# Fitting a minibinder to the surface of a HicA toxin

A protein surface that mixes oily side chains with charged and polar ones poses a chemical problem. Covering hydrocarbon is usually rewarding, but every polar group that loses its water needs a new partner. The site considered here was such a mixture, spread over helix, strand and loop.

The target was a type II toxin-antitoxin system HicA family toxin from Pseudomonadota, and the binder was an 86-residue miniprotein built from beta strands. All structures and outcomes here were predicted, and none came from a measurement.

Target sequence: MYNIQKKRKGKQKCLPYGYNTWQGGAVKQSEFRRWLESQGVDVTNGTNHLKLRYHDKRSVMPRHPGDEIKDTLRKAILKQLGLN

Starting binder: ENYEPLPVKGIDVRVDGDKVYIYLVLAENGNIIFFIFNKGDDEAEVESEDVKIVSARVRVDGDIVTIWITQEDGTRYRVTFNAAND

The two are predicted to dock like this:
């Protein structure tokens, strides 16, 4: 093996989404959607994103299921839905 | 007219073919603004629950994205970021 500069941003640890603890960062959009549904959130397809409804509250989320969702966006969605 | 910087605390960008999807999380209140446009467009479709936005102009120059936002009350904001940093 010769001196290849390895990228340091490999996926070191992706904690299972099904746990009730948010362990920083590596949550897939599909996993977040499943968790929202388990909490009673209605998830429907919009033209450009998923539409979320929880009681009288609404939010949106990306529809790219293999991609991760940014932690700040995930938290903002929870706040909009009142699931803090 | 002058555009003020818009403080954001989170940016989520996805490029899928020619489509660009952007979610901005505002630093002031955590609210989400969503933008979608095709590469080469100079305007984006915009959605926001709490802020009425009348127009959103966009420019992509390499990895640098600039969005000029005009709100219903005439307030104008600019956001610039490097989409490749994430």
């Amino acid at each position: 093996m010769y001196n290849i500069q390895k990228k340091r941003k490999g996926k070191q640890k992706c904690l299972p989404y099904g746990y009730n603890t948010w362990q920083g960062g590596a949550v897939k959009q599909s996993e977040f959607r499943r968790w929202l549904e388990s909490q009673g959130v209605d998830v429907t397809n919009g033209t450009n994103h998923l539409k979320l409804r929880y009681h009288d509250k609404r939010s949106v989320m990306p529809r790219h299921p293999g991609d991760e969702i940014k932690d700040t966006l995930r938290k903002a969605i929870l706040k909009q839905l009142g699931l803090n | 007219e002058n555009y003020e910087p818009l403080p954001v605390k989170g940016i989520d960008v996805r490029v899928d073919g020619d489509k660009v999807y952007i979610y901005l999380v505002l630093a002031e209140n955590g609210n989400i603004i969503f933008f979608i446009f095709n590469k080469g467009d100079d305007e984006a479709e915009v959605e926001s629950e709490d802020v009425k936005i009348v127009s959103a102009r966009v420019r992509v120059d390499g990895d640098i994205v600039t969005i000029w936002i005009t709100q219903e009350d005439g307030t104008r904001y600019r956001v610039t970021f490097n989409a490749a940093n994430d």

Each design was made from the best one so far, called the reference, and compared with it. Mutations were always in the binder.

## The central strands

The first design put tyrosine in place of Val25, which touched the target's Leu73 and Ala76, and histidine in place of Phe34, which lay against its Asn48 and His49. Computed binding went down sharply. The model could not place the binder with confidence. A tyrosine may have been too bulky against the target's helix, though the histidine could also have been responsible.

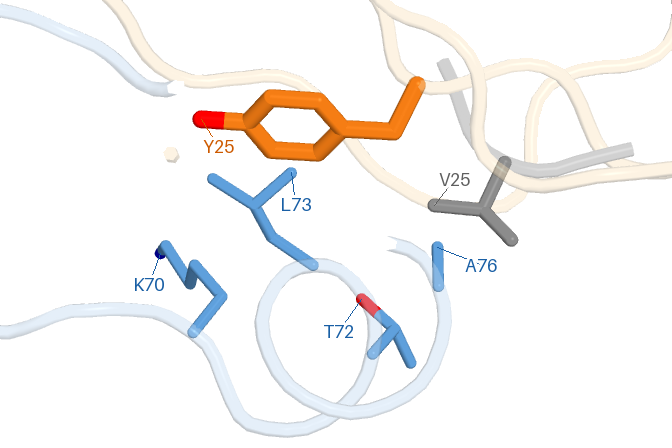
Tyrosine (orange) in place of Val25 (gray), with target residues Lys70, Thr72, Leu73 and Ala76 in blue. Only one of the repeated predictions is pictured each time, with dashes for its possible hydrogen bonds; only those that persist from model to model count as bonds in the text.

Next came glutamate in place of Tyr23, whose ring rested on the target's Val60, Met61, Pro62 and Leu73. The calculation strongly disfavored it, and no reliable complex emerged. The likely reason is that a charged group was a poor substitute for an aromatic ring among four nonpolar neighbors.

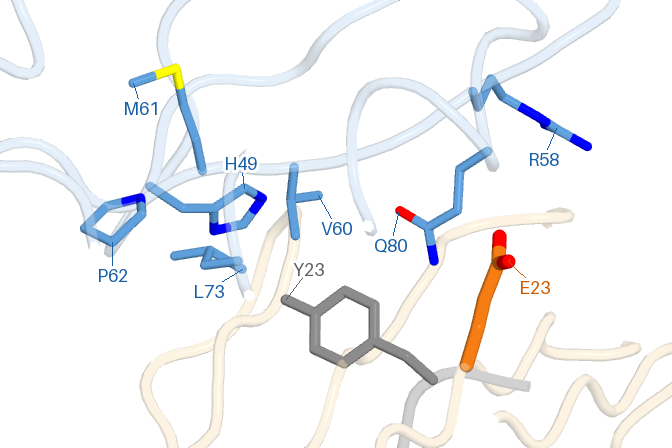
Glutamate in place of Tyr23, with target residues including Val60, Met61, Pro62 and Leu73.

One design combined arginine in place of Ile32, tyrosine in place of Phe34, leucine in place of Ile36 and tryptophan in place of Glu47. Ile32 had nestled against the target's Leu73, Ala76, Ile77 and Gln80, while the others met its Asn48 or His49. This was a far poorer predicted binder, with no dependable placement. Arginine on a largely oily patch was a plausible cause, but its effect was not isolated.

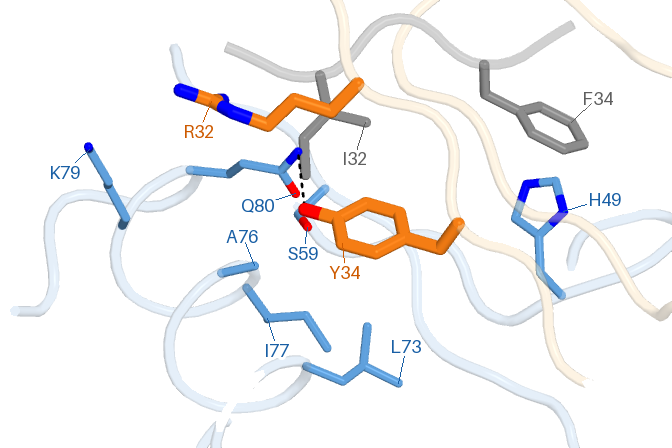
Arginine in place of Ile32 and tyrosine in place of Phe34, with the target's His49, Leu73, Ala76 and Ile77.

## The first strand and the following loop

Glutamine went in place of both Lys9, which grazed the target's Thr72, and Asp12, which touched its Lys70 and Leu73 and hydrogen-bonded to the Lys70 backbone. By the model, this design was far more likely to bind, and it became the reference.

Gln12 bonded to the backbones of both Glu68 and Lys70 in the target, while Gln9 stayed peripheral. The target's His64 gained a hydrogen bond from binder Arg14 and lost contact with Tyr21. Glutamine is longer than aspartate and can donate hydrogen bonds as well as accept them, which may have suited this exposed backbone, though either mutation could have contributed.

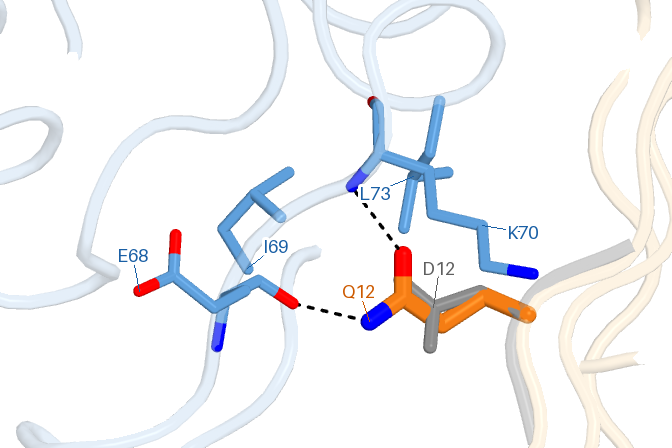
Glutamine in place of Asp12, with the target's Glu68, Ile69, Lys70 and Leu73.

Asparagine in place of Asp18 altered a loop residue with no lasting target contact. Computed binding went up, and the mutation was kept. Asn18 also stayed clear of the target. Elsewhere, Gln12 reached the target's Ile69, and target His64 regained Tyr21 while losing its hydrogen bond to Arg14. These indirect shifts did not clearly explain the gain.

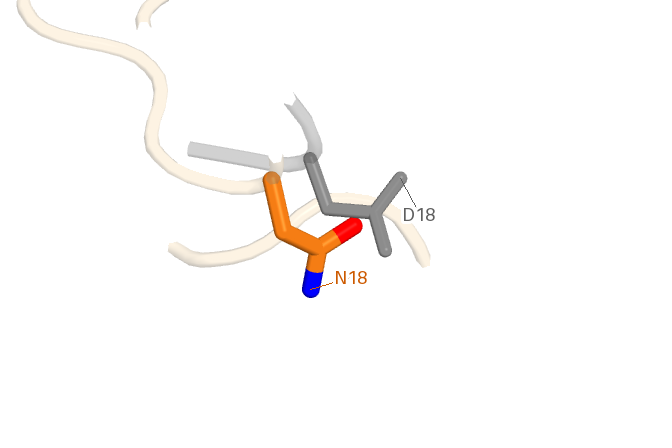
Asparagine in place of Asp18, with no target residue close enough to draw.

## The third strand and its neighbors

The next design had aspartate in place of Ile32, serine in place of Phe34, glutamine in place of Ile36 and leucine in place of Glu47. Between them, the old residues covered the target's helix and its Asn48 and His49. The combination was expected to hurt badly, and the binder's position became uncertain. Stripping nonpolar surface from the third strand, with a charge again at position 32, may have been the cause.

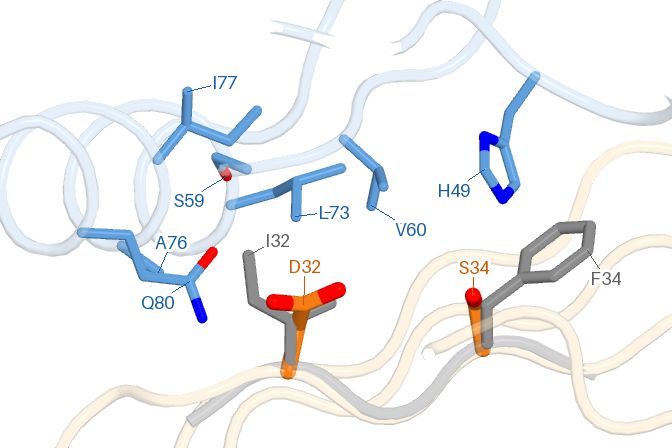
Aspartate in place of Ile32 and serine in place of Phe34, overlaid on the reference pose near target His49, Leu73 and Ile77.

Another design put aspartate in place of Gly30, serine in place of Ile36, and glutamine in place of both Asp50 and Asp86. Gly30 had brushed the target's Ala76, Ile36 had leaned on its Asn48, and the Asp86 backbone had bonded to its Lys70. Asp50 had no steady partner. The calculation favored this set, and all four were carried forward.

Asp30 formed a salt bridge with target Lys79, Ser36 hydrogen-bonded to target Asn48, and Gln50 met target Gln80. Gln86 kept the backbone bond. Better pairing of polar groups probably helped, though no single mutation could be credited.

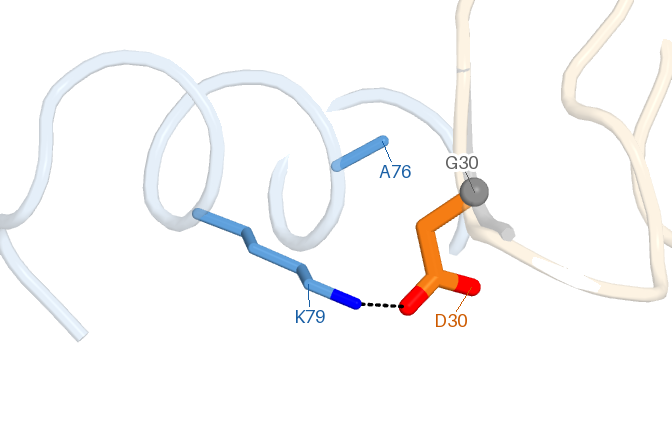
Aspartate in place of Gly30, with the target's Ala76 and Lys79.

Lysine then returned in place of Gln9, at the fringe of target Thr72, alongside alanine in place of Phe34, which covered target Asn48 and His49. The result was a better predicted binder and the new reference.

Lys9 remained marginal, and Ala34 touched only His49. That histidine gained packing and a hydrogen bond from binder Tyr23 while losing its bond to Glu47, and binder Lys19 bonded to Asn48. Removing the phenyl ring may have let neighboring side chains reach this loop, although the restored lysine could also have mattered.

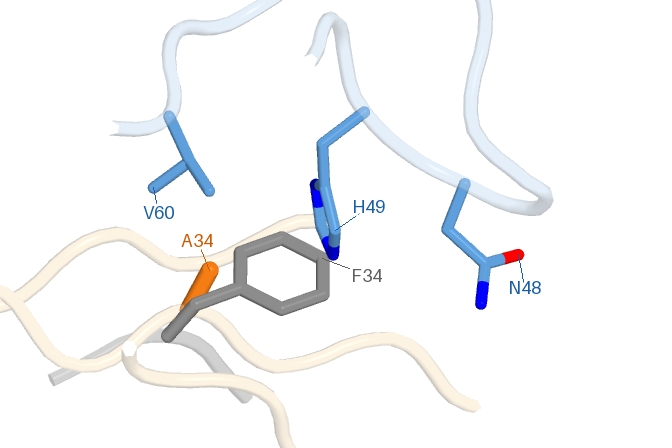
Alanine in place of Phe34, with the target's Asn48, His49 and Val60.

## Around the rim

Asparagine in place of Lys9 was paired with tyrosine in place of Asn31. The old residues only skimmed the target's Thr72 and Gln80, respectively. Computed binding hardly moved, and the reference stayed. Both replacements remained at the edge, which probably limited their effect, although binder Ile32 lost touch with Gln80.

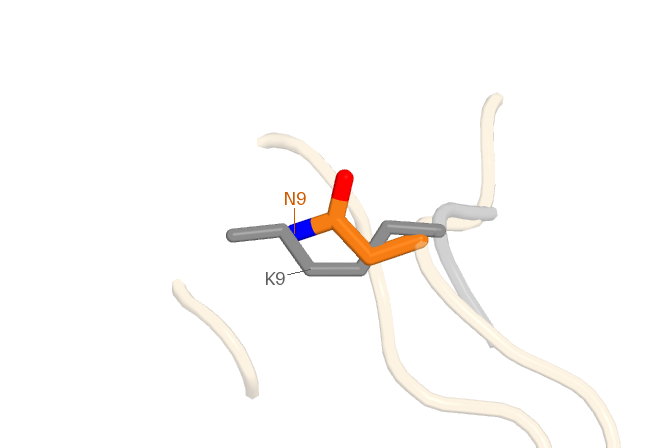
Asparagine in place of Lys9, with no target residue within drawing range.

Serine in place of Gly10 added a side chain where there had been only faint contact with target Thr72. The calculation was indifferent, so glycine was retained. Ser10 touched Thr72 and hydrogen-bonded to it, but binder Gln86 lost its bond to target Lys70. The gain and loss may have canceled.

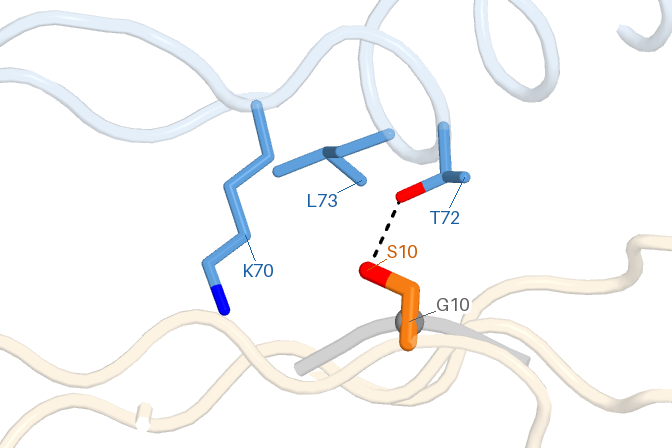
Serine in place of Gly10, with the target's Lys70, Thr72 and Leu73.

Phenylalanine went in place of Tyr21, which lay on the target's Asn48 and His64, and leucine in place of Gln50, which by now hydrogen-bonded to its Gln80 and Arg58 backbone. By the model, the design was about as likely to bind, and it was not adopted. Phe21 preserved the ring contacts, while Leu50 scarcely reached Gln80. Perhaps the lost hydrogen bonds offered little advantage over bonds to water.

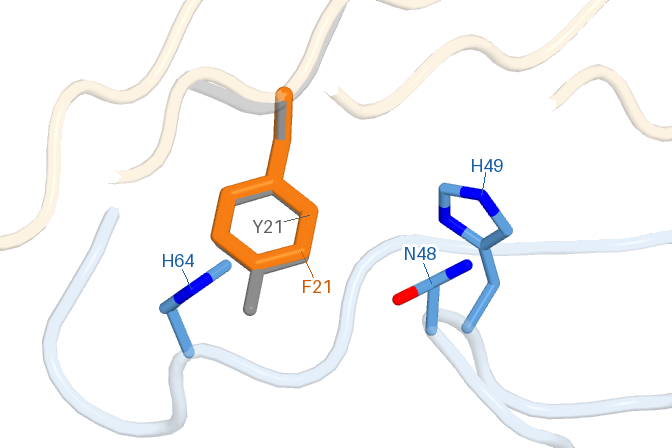
Phenylalanine in place of Tyr21, with the target's Asn48, His49 and His64.

Threonine in place of Ser36, a hydrogen-bond partner of target Asn48, came with three mutations at positions lacking steady target contact: isoleucine in place of Leu24, arginine in place of Tyr77 and aspartate in place of Asn82. Predicted binding was essentially unchanged, and none was kept. Thr36 still touched Asn48, but neither it nor binder Lys19 hydrogen-bonded there, suggesting that those bonds were dispensable.

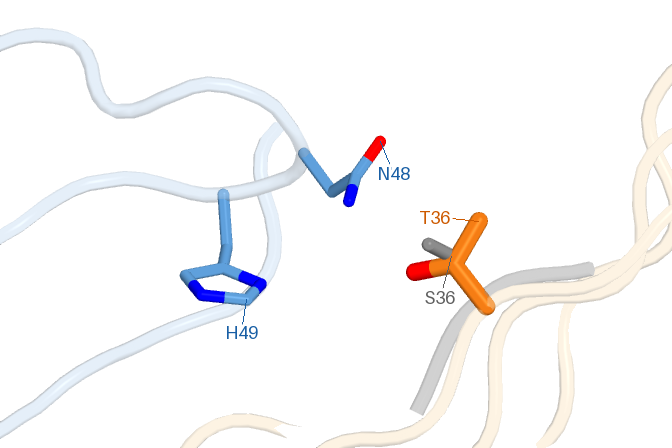
Threonine in place of Ser36, with the target's Asn48 and His49.

## Across the face of the sheet

Asparagine in place of Tyr23 was combined with serine in place of Val25. The tyrosine had contacted the target's His49, Met61, Pro62 and Leu73, and the valine its Leu73 and Ala76. Computed binding fell steeply, leaving no trustworthy arrangement of the two proteins. Small polar side chains presumably could not cover this hydrophobic patch.

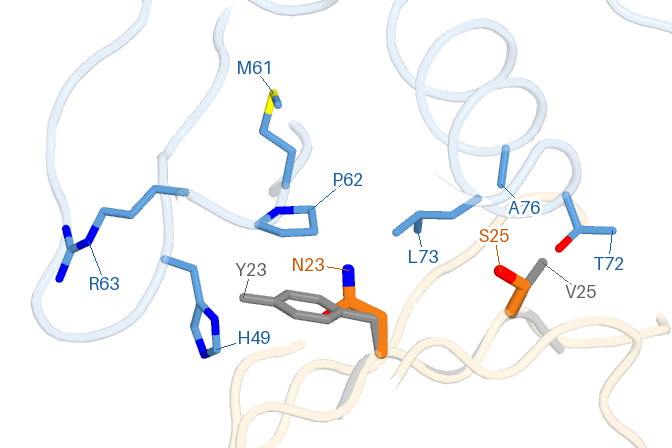
Asparagine in place of Tyr23 and serine in place of Val25, overlaid on the reference pose near target Met61, Pro62, Leu73 and Ala76.

Aspartate went in place of both Gln12, which bonded to the target backbone at Glu68 and Lys70, and Glu47, which rested on target His49 and Val60. The calculation disfavored the pair, and the binder shifted position. Asp12 lost contact with target Glu68 and Ile69, while Asp47 bonded to His49 but left Val60. Shorter reach at either position could explain the decline.

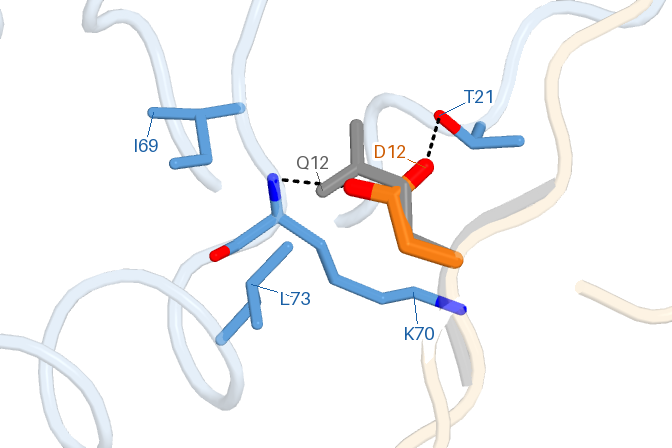
Aspartate in place of Gln12, with the reference binder overlaid on the new pose near target Thr21, Ile69, Lys70 and Leu73.

A further design carried arginine in place of Tyr23, tyrosine in place of Phe35, asparagine in place of Glu47 and methionine in place of Glu49. Tyr23 had covered the patch around target Met61, and Phe35 had grazed target His49. The glutamates had touched that histidine and the target strand from Arg58 to Val60. The model judged binding much less likely and gave no convincing complex. Losing the aromatic ring at position 23 was a likely contributor, given the earlier result with glutamate alone.

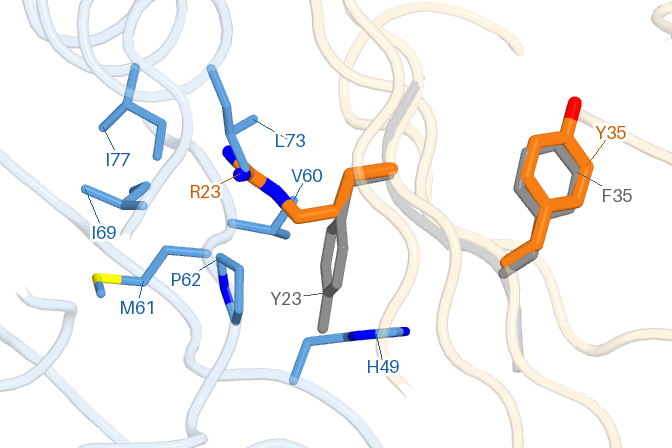
Arginine in place of Tyr23 and tyrosine in place of Phe35, overlaid on the reference pose near target His49, Met61, Pro62 and Leu73.

## The target's Lys70 loop and Arg58 strand

Isoleucine in place of Gln12 was tried with lysine in place of Gln86. Both glutamines had hydrogen-bonded to the target's Lys70 loop, Gln86 through its own backbone. This was a poorer predicted binder. Ile12 still touched target Lys70 and Leu73 but made no hydrogen bonds, Lys86 had no stable contact, and Ile32 left target Gln80. Packing alone apparently did not replace the polar contacts, though the two mutations could not be separated.

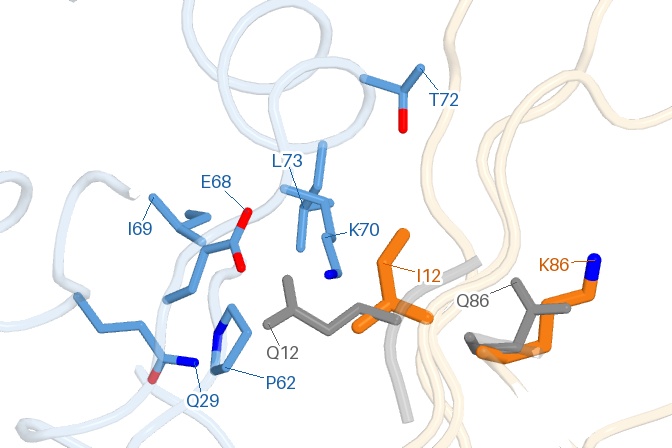
Isoleucine in place of Gln12 and lysine in place of Gln86, with target residues including Glu68, Ile69, Lys70 and Leu73.

Tryptophan in place of Ile11 enlarged a residue that only brushed target Lys70. The mutation was expected to hurt. The indole gained no real contact, and binder Gln86 lost its bond to Lys70. That bond had also vanished with Ser10 at no net cost, so the contacts did not fully explain this result.

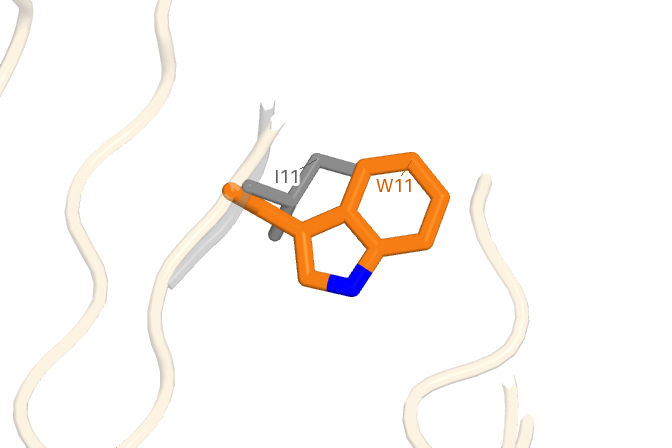
Tryptophan in place of Ile11, with the reference binder overlaid on the new pose and no target residue near enough to show.

Leucine in place of Ile11 and histidine in place of Asn29 changed residues that skimmed the target's Lys70 and Lys79. They came with alanine in place of Ser36, which bonded to target Asn48, and methionine in place of Glu49, which touched target Arg58 and Ser59. Computed binding stayed about level, and the reference stood.

Met49 spread onto target Lys51 and Val60, and His29 made a backbone hydrogen bond to target Gln80. However, Ala36 lacked serine's hydrogen bond, binder Asp30 lost its salt bridge, and Ile32 slipped from Gln80. These changes may have offset one another.

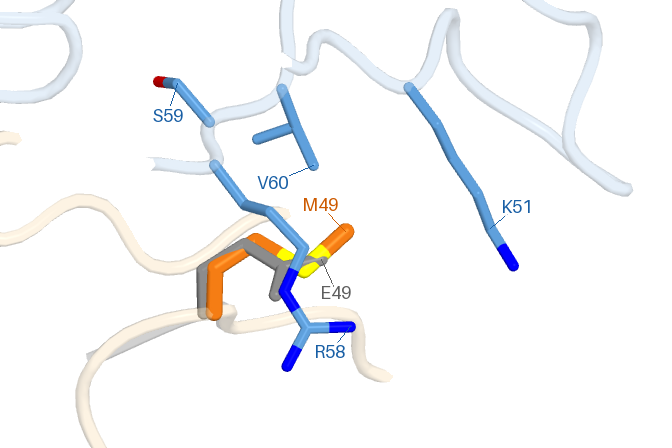
Methionine in place of Glu49, with the target's Lys51, Arg58, Ser59 and Val60.

## The whole interface

The best design overall was the one that introduced Ala34 and restored Lys9. It also carried Gln12, Asn18, Asp30, Ser36, Gln50 and Gln86, and was a far better predicted binder than the start.

Final binder: ENYEPLPVKGIQVRVDGNKVYIYLVLAENDNIIAFSFNKGDDEAEVESEQVKIVSARVRVDGDIVTIWITQEDGTRYRVTFNAANQ

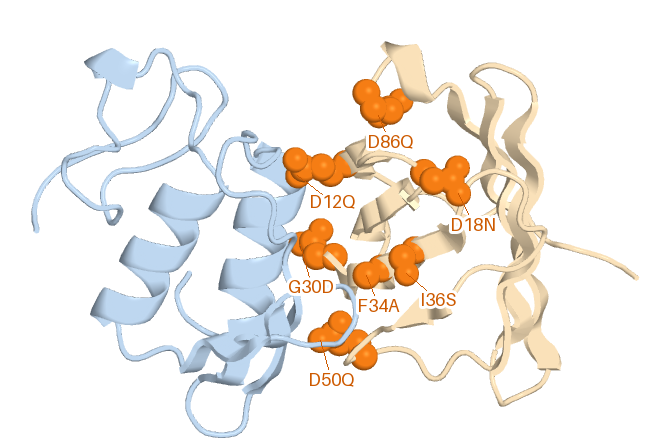
The final complex, with the target in pale blue, the binder in pale orange and side chains that differ from the start as orange spheres.

The predictions favored a nonpolar center, with binder Tyr23 over the target's Met61, Pro62 and Leu73, and Val25 and Ile32 against its helix. Every design that altered this trio was strongly disfavored, although only Tyr23 was tested alone.

Around that center, the favored designs had glutamine at binder position 12 to reach the target's loop backbone, aspartate at 30 opposite its Lys79, and small residues at 34 and 36 beside its His49 and Asn48. Each arrived with other mutations, so these preferences were less certain. Neutral asparagine was also preferred to aspartate at 18, for no clear structural reason.

The calculations argued against charged or small polar residues in the center, aspartate or isoleucine at 12, and tryptophan at 11. They tolerated several mutations at the rim, but extra contacts there brought no predicted benefit when others were lost in exchange.